Side-chain substitutions in a minibinder against a clostridial peptidoglycan binding-like domain

The binder covered a surface made of helices near the start of the target chain and a stretch of loop and helix well downstream in the sequence. The target was a peptidoglycan binding-like domain-containing protein from Clostridium, and the binder a three-helix design of 74 residues. Every structure and every effect on binding described here was computed, not measured.

Target sequence: MTSKNYKEACLNVYKSGYCTDHEYPEKLIAIIEENKLYVYDAAPISKISKNVSTEDIKYVQKCLNLMKIRDVNNNALIIDGAIGPLTLSAIKKLQQILNLSTYGICGPVVLSEIKSIMEKPLCSLKSTVYKTAIRYIQWRTYAVIDGIYEDETVIHVKEYQKNNKLIADGIVGNATWQCLLS

Starting binder sequence: NLERKLEKFFIELNELVKKGENENFPIIMNIFTDMFISGLSEDDFIKVAKELLIDFPDDEEVQKILKKLLKELQ

Structure prediction before any mutation:
Amino acid sequence: MTSKNYKEACLNVYKSGYCTDHEYPEKLIAIIEENKLYVYDAAPISKISKNVSTEDIKYVQKCLNLMKIRDVNNNALIIDGAIGPLTLSAIKKLQQILNLSTYGICGPVVLSEIKSIMEKPLCSLKSTVYKTAIRYIQWRTYAVIDGIYEDETVIHVKEYQKNNKLIADGIVGNATWQCLLS
Amino acid sequence: NLERKLEKFFIELNELVKKGENENFPIIMNIFTDMFISGLSEDDFIKVAKELLIDFPDDEEVQKILKKLLKELQ
Repeated sequence: MTSKNYKEACLNVYKSGYCTDHEYPEKLIAIIEENKLYVYDAAPISKISKNVSTEDIKYVQKCLNLMKIRDVNNNALIIDGAIGPLTLSAIKKLQQILNLSTYGICGPVVLSEIKSIMEKPLCSLKSTVYKTAIRYIQWRTYAVIDGIYEDETVIHVKEYQKNNKLIADGIVGNATWQCLLS
Repeated sequence: NLERKLEKFFIELNELVKKGENENFPIIMNIFTDMFISGLSEDDFIKVAKELLIDFPDDEEVQKILKKLLKELQ
């Protein structure tokens, strides 16, 4: 259902007089109407959280490149410390992989998630603590991205390890991490 | 029922945006307006509110309105 259909459906019911509850969120609809032009006619607002520096943005860009997360044109990011459309697209891709909201803010949430992956935690069968790292591993190995390291993930990690001339033990330790983050 | 809970939030947020004293409120309004138009679930609103609390840790006004929303939704 498109957002346009929601507005029209509410207005049609109200105008017909079928619904006797005239208090059905008219103020909410008015506020949405006032602000929807901003959503429809302009690019989504992407802001840098005031709690991240230019150097933090460069770190994010560098890490996204190491993680093989590309922009919409399938290119590595320029490490310039600026949030342009290309860097934003890569951040939104990471957010999707990690099951974060994709609201496009490069801030403490994104920075913390990247740092946790860069810590290269040991991930193996029945690991439950490192959901962020597990989701990233699953994405890179074409496993189901659910943050649950079980038999299906082990199979895909072993295949990745074989294809990269690693010991195919299904365990993501230092050697496998160095390969994932090259 | 979600829409009635959100109406209170959007009314307060809209007033804060119109004051023009905090540049973070237009950003937050845009995010939640897009979520509402997209028909996202109550759980999605909770998730976003929690993440925004982390992304704006030093903004007491943002903390206040988002915590109020979470109290209504949880």

Initially, the binder's first two helices lay against target L28, I31 and I32, while its third met the target from N99 to V109. Each mutant was built from, and compared with, the running best.

The mutant N24D, N30S, D34E was predicted to bind more tightly than the start. In helix 2, N24 had lacked a steady partner, whereas D24 formed a salt bridge with target K50. The smaller S30 settled against target Y38, which N30 had only grazed, and binder E34 kept the contact with target V39. The new charge pair was a plausible source of the gain, though it was not tested alone. All three substitutions were carried forward.

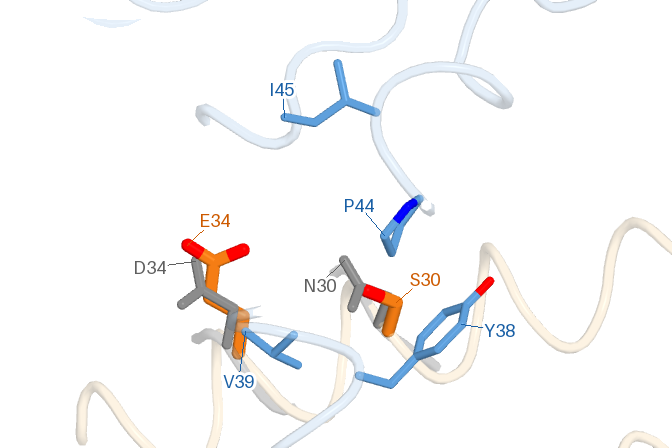
N30S and D34E near target Y38, V39, P44 and I45, with old side chains in gray, new ones in orange and target residues in blue. These views use one predicted model apiece and draw its polar contacts as dashes; the description keeps to bonds found in a majority of the models.

With I11L, I37Y and I54F, predicted affinity was lower. In helix 1, L11 kept target I31 but lost K27. In helix 2, Y37 exchanged target K36 for K7 and a hydrogen bond to E33. In helix 3, F54 scarcely reached target V109, against which isoleucine had rested, suggesting that the ring fitted poorly.

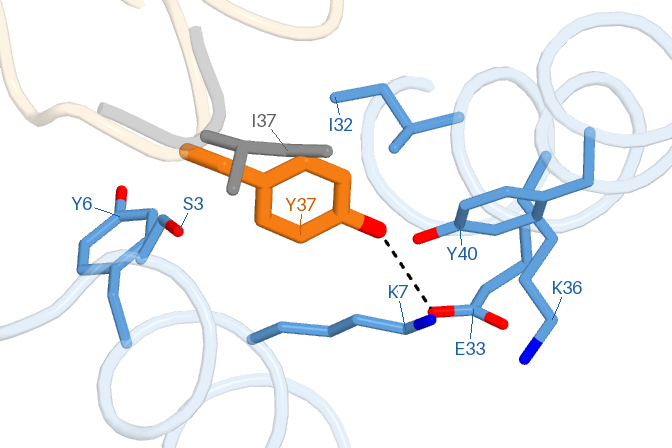
I37Y among target K7, I32, E33 and K36.

The calculation strongly disfavored F10R, K18R and I31M, and gave no reliable placement for the binder. In helix 1, F10 had lain against target L28, I31 and I32, and K18 had paired with target E34; binder I31, in helix 2, had touched target Y103. A charge in that hydrophobic patch was the likeliest problem.

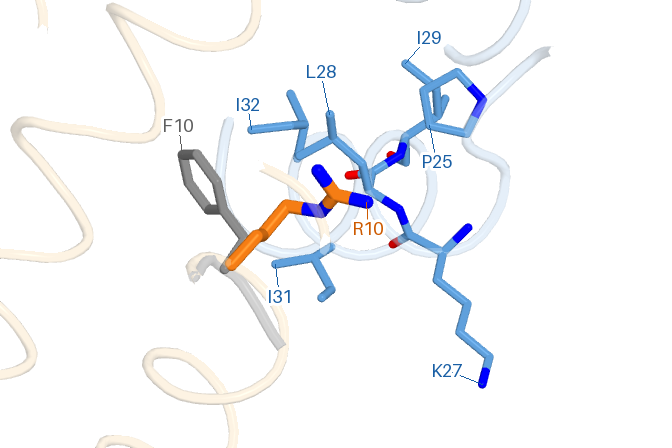
F10R near target L28, I31 and I32, with the mutant laid onto the earlier pose.

N14Y, E51M and D58T gave much lower predicted affinity, again without a dependable complex. N14, in helix 1, had rested on target I31, and loop residue D58 had only brushed target N51. E51, in helix 3, had hydrogen-bonded to the backbone and side chain of target S101, a role for which methionine is ill suited.

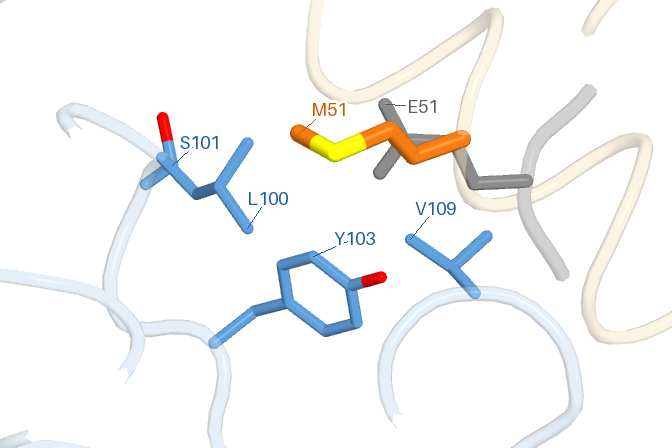
E51M beside target L100, S101, Y103 and V109.

The mutant E7S, E42Q, E51Q was predicted to bind far more weakly. In helix 1, E7 had touched target P25 and hydrogen-bonded to the backbone of K27 and L28, whereas S7 touched Y24. Position 42 had no lasting contact in either form. Q51 bonded to target S101 and Y103 but lost the S101 backbone, hinting that an amide could not replace the carboxylate.

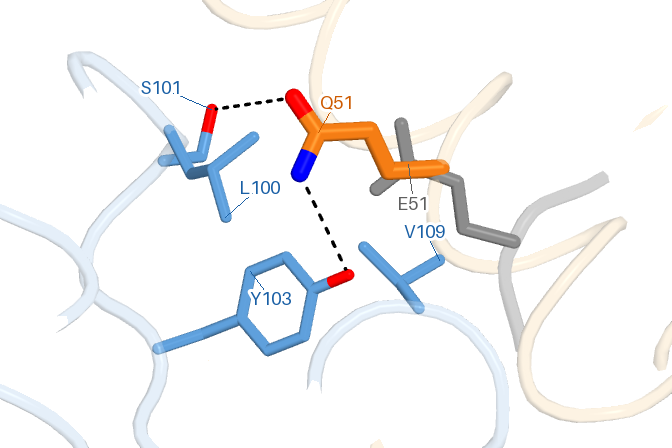
E51Q beside target L100, S101, Y103 and V109.

E7K, F10N and E51D were also heavily disfavored by the calculation. Neither K7 nor N10 held a target contact, the binder shifted, and its I11 left target K27 and I31. D51 retained the charge and a bond to target S101 but missed its backbone, so side-chain length probably mattered too.

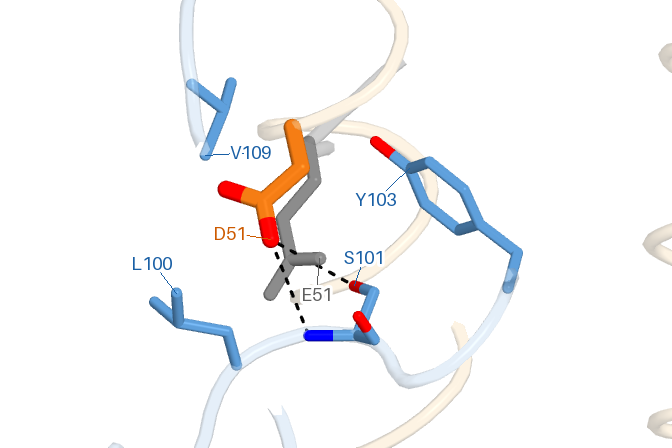
E51D beside target L100, S101, Y103 and V109.

Predicted affinity fell with E7S, S30N and V48A. S7 hydrogen-bonded to target Y24, and N30 touched target V39 instead of Y38. In helix 3, V48 had lain against target S101 and Y103, but A48 hardly met S101. The binder moved and its F10 lost target I31, which may have outweighed new contacts elsewhere.

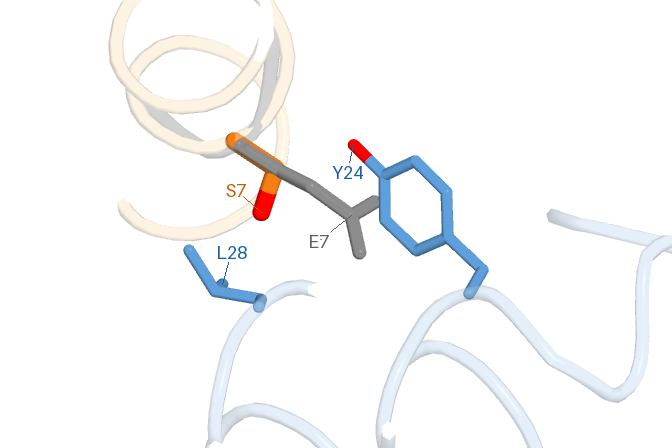
E7S near target Y24 and L28, with the old binder laid onto the new pose.

For E3Q, N14F and I54F, the model predicted much weaker binding. Position 3, in helix 1, moved from target P25 to C19 and Y24, while F14 left target I31 for L37 and Y40. F54 again made only marginal contact. The displaced binder suggested that a ring at position 14 could not be accommodated in the original arrangement.

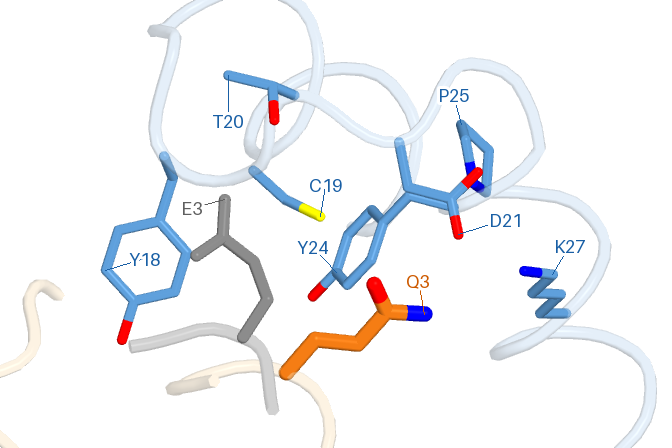
E3Q near target C19, Y24 and P25.

The combination E3D, I11D, F56L sharply lowered predicted affinity. D3 hydrogen-bonded to target T20 and the D21 backbone, while binder E7 traded its backbone bonds for a salt bridge with target K27 and a position near the like-charged D21. D11 lost target K27 and I31, and loop residue L56 lost the phenylalanine's contact with target I105. The new polar contacts apparently did not repay the lost nonpolar packing.

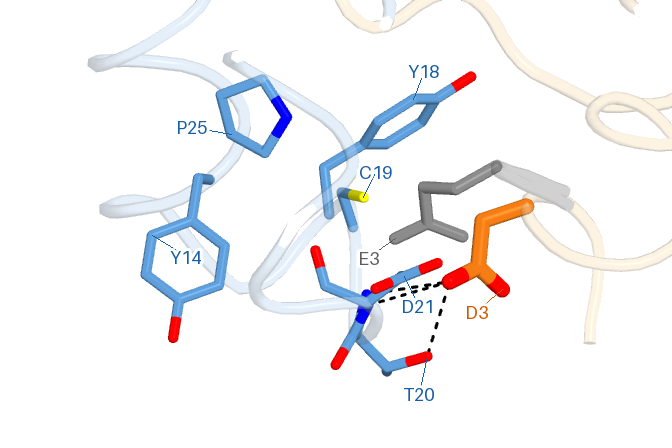
E3D near target C19, T20, D21 and P25.

F10R, I27L and I54V were predicted to weaken binding greatly. In a shifted complex, R10 had abandoned the hydrophobic patch and only skimmed target Y24. L27, in helix 2, lost target K47, whereas V54 kept target V109. This again pointed toward position 10, without isolating it.

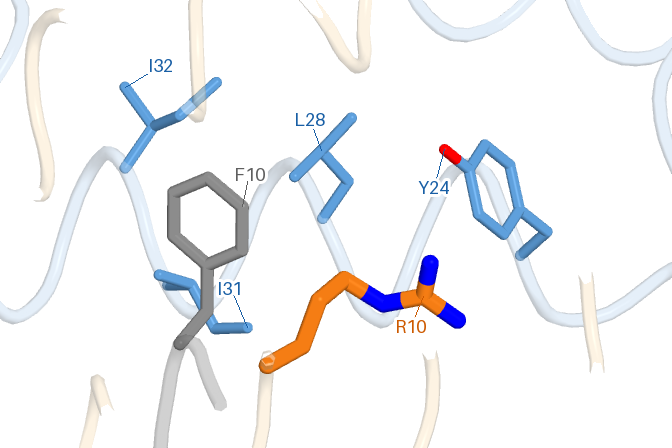
F10R near target Y24, L28, I31 and I32.

The calculation disfavored E3D, R4E and I54F. D3 lost target P25 and scarcely touched L28. Charge reversal at the neighboring position removed the salt bridge between R4 and target E23, leaving E4 against Y24. F54 once more sat loosely by target V109.

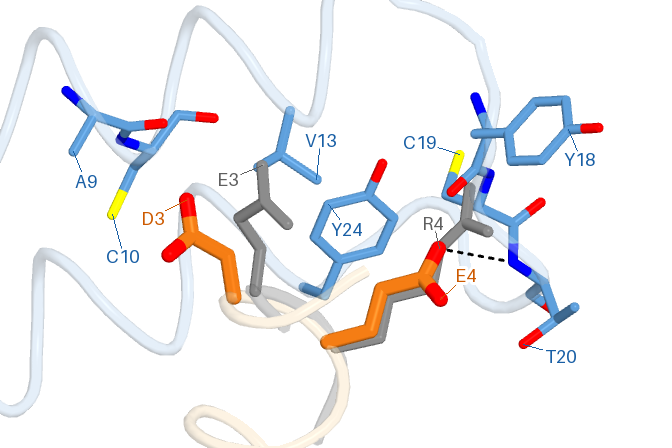
E3D and R4E near target C10, Y18 and Y24, with the old binder laid onto the new pose.

The mutant E7D, I27V, I37K was predicted to bind more weakly. D7 touched target Y24 in place of P25, K27 and L28, and V27 lost target K47. K37 kept target I32, reached Y6 and bonded through its backbone to S3. However, the binder shifted, and its F10 and I11 both lost target I31, a probable cost.

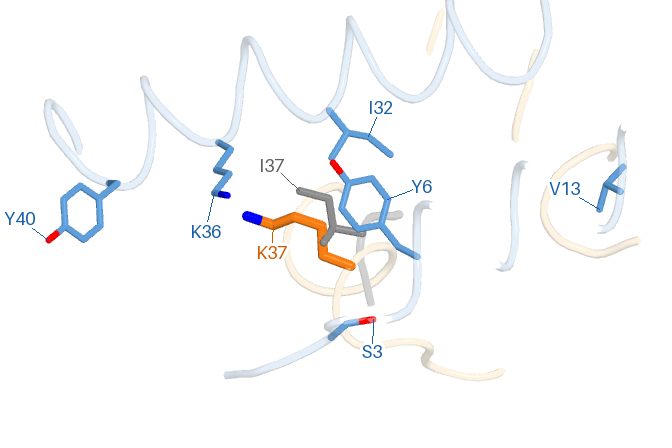
I37K among target S3, Y6, I32 and K36.

Predicted affinity dropped steeply with F10D, N14K and E34A, and no trustworthy complex emerged. The first two placed charges where the binder had covered target I31, and the third shortened the side chain that had met target V39. Loss of nonpolar packing was again a reasonable explanation.

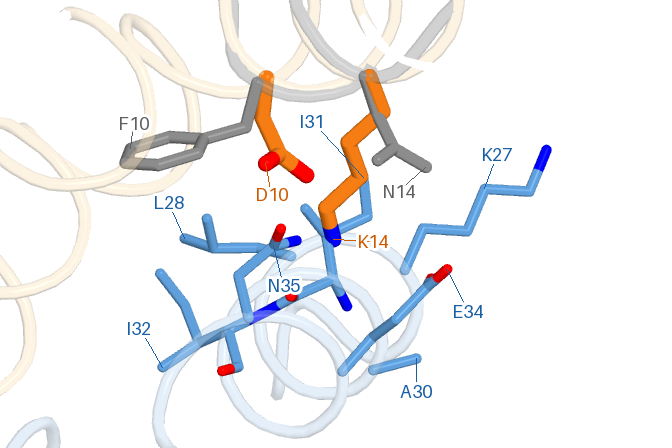
F10D and N14K near target L28, I31, I32 and N35, with the mutant laid onto the earlier pose.

The mutant E3A, E7S, V48A was predicted to bind far more tightly. A3 and S7 gave up the glutamates' contacts around target P25 and only lightly touched L28. Binder R4 gained target Y18, and the A48 backbone hydrogen-bonded to target S101. Smaller, uncharged side chains may have let the helices seat better, but the contacts did not explain so large a gain. E7S and V48A had been disfavored alongside S30N, so their value apparently depended on context. This mutant became the running best.

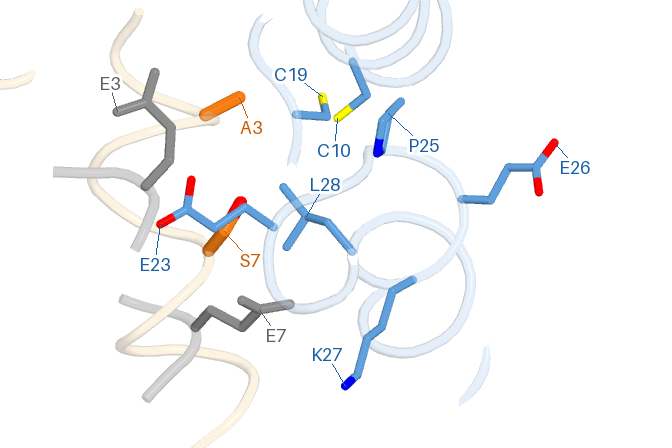
E7S and E3A near target C10, P25, K27 and L28.

S7R, K18H and E51N were strongly disfavored by the calculation, which could not place the binder with confidence. Arginine restored bulk beside target L28, and a mostly neutral histidine would pair poorly with target E34. Asparagine, shorter than glutamate and uncharged, probably could not maintain the bonds to target S101.

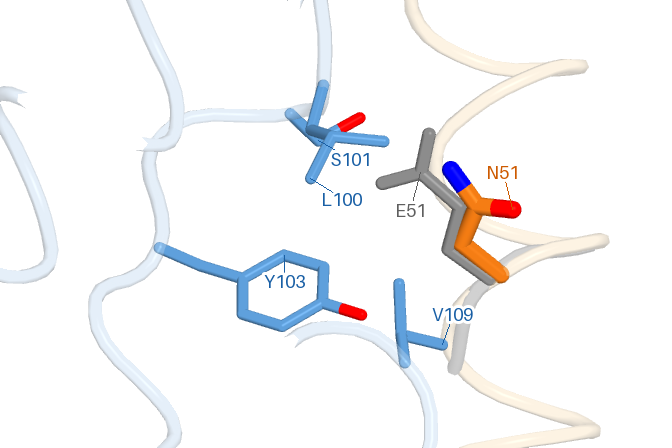
E51N beside target L100, S101, Y103 and V109, with the mutant laid onto the earlier pose.

The best design overall carried E3A, E7S, N24D, N30S, D34E and V48A. Its interface was confidently modelled, and its predicted affinity was far higher than that of the start.

Final binder sequence: NLARKLSKFFIELNELVKKGENEDFPIIMSIFTEMFISGLSEDDFIKAAKELLIDFPDDEEVQKILKKLLKELQ

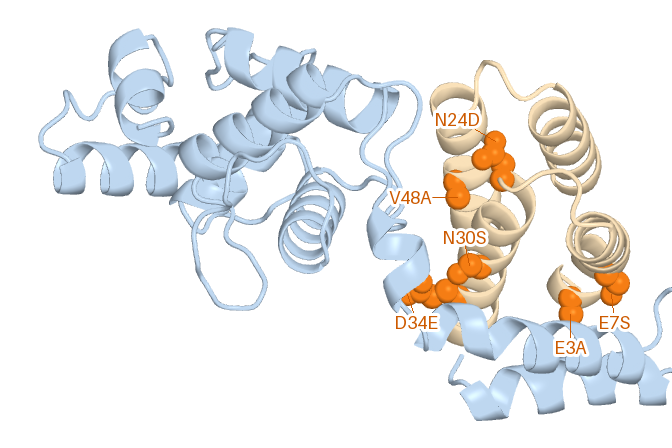
The whole final complex, with the target in pale blue, the binder in pale orange and side chains differing from the start as orange spheres.

Although no substitution was tested singly, the predictions favored a binder that covered target L28, I31 and I32 with hydrophobic side chains, supplied by F10, I11, I37 and the never-varied F36. At the other end of the site, they favored a glutamate at binder position 51 to bond with target S101, with I54 on target V109 and F56 on target I105. Binder K18 and D24 complemented target E34 and K50, and small residues at positions 3, 7 and 48 were favored in combination. The features to avoid, judging from the disfavored mutants, were polar or charged residues at position 10, a charge at 11, large side chains at 14, a ring at 54 and even conservative replacements of E51.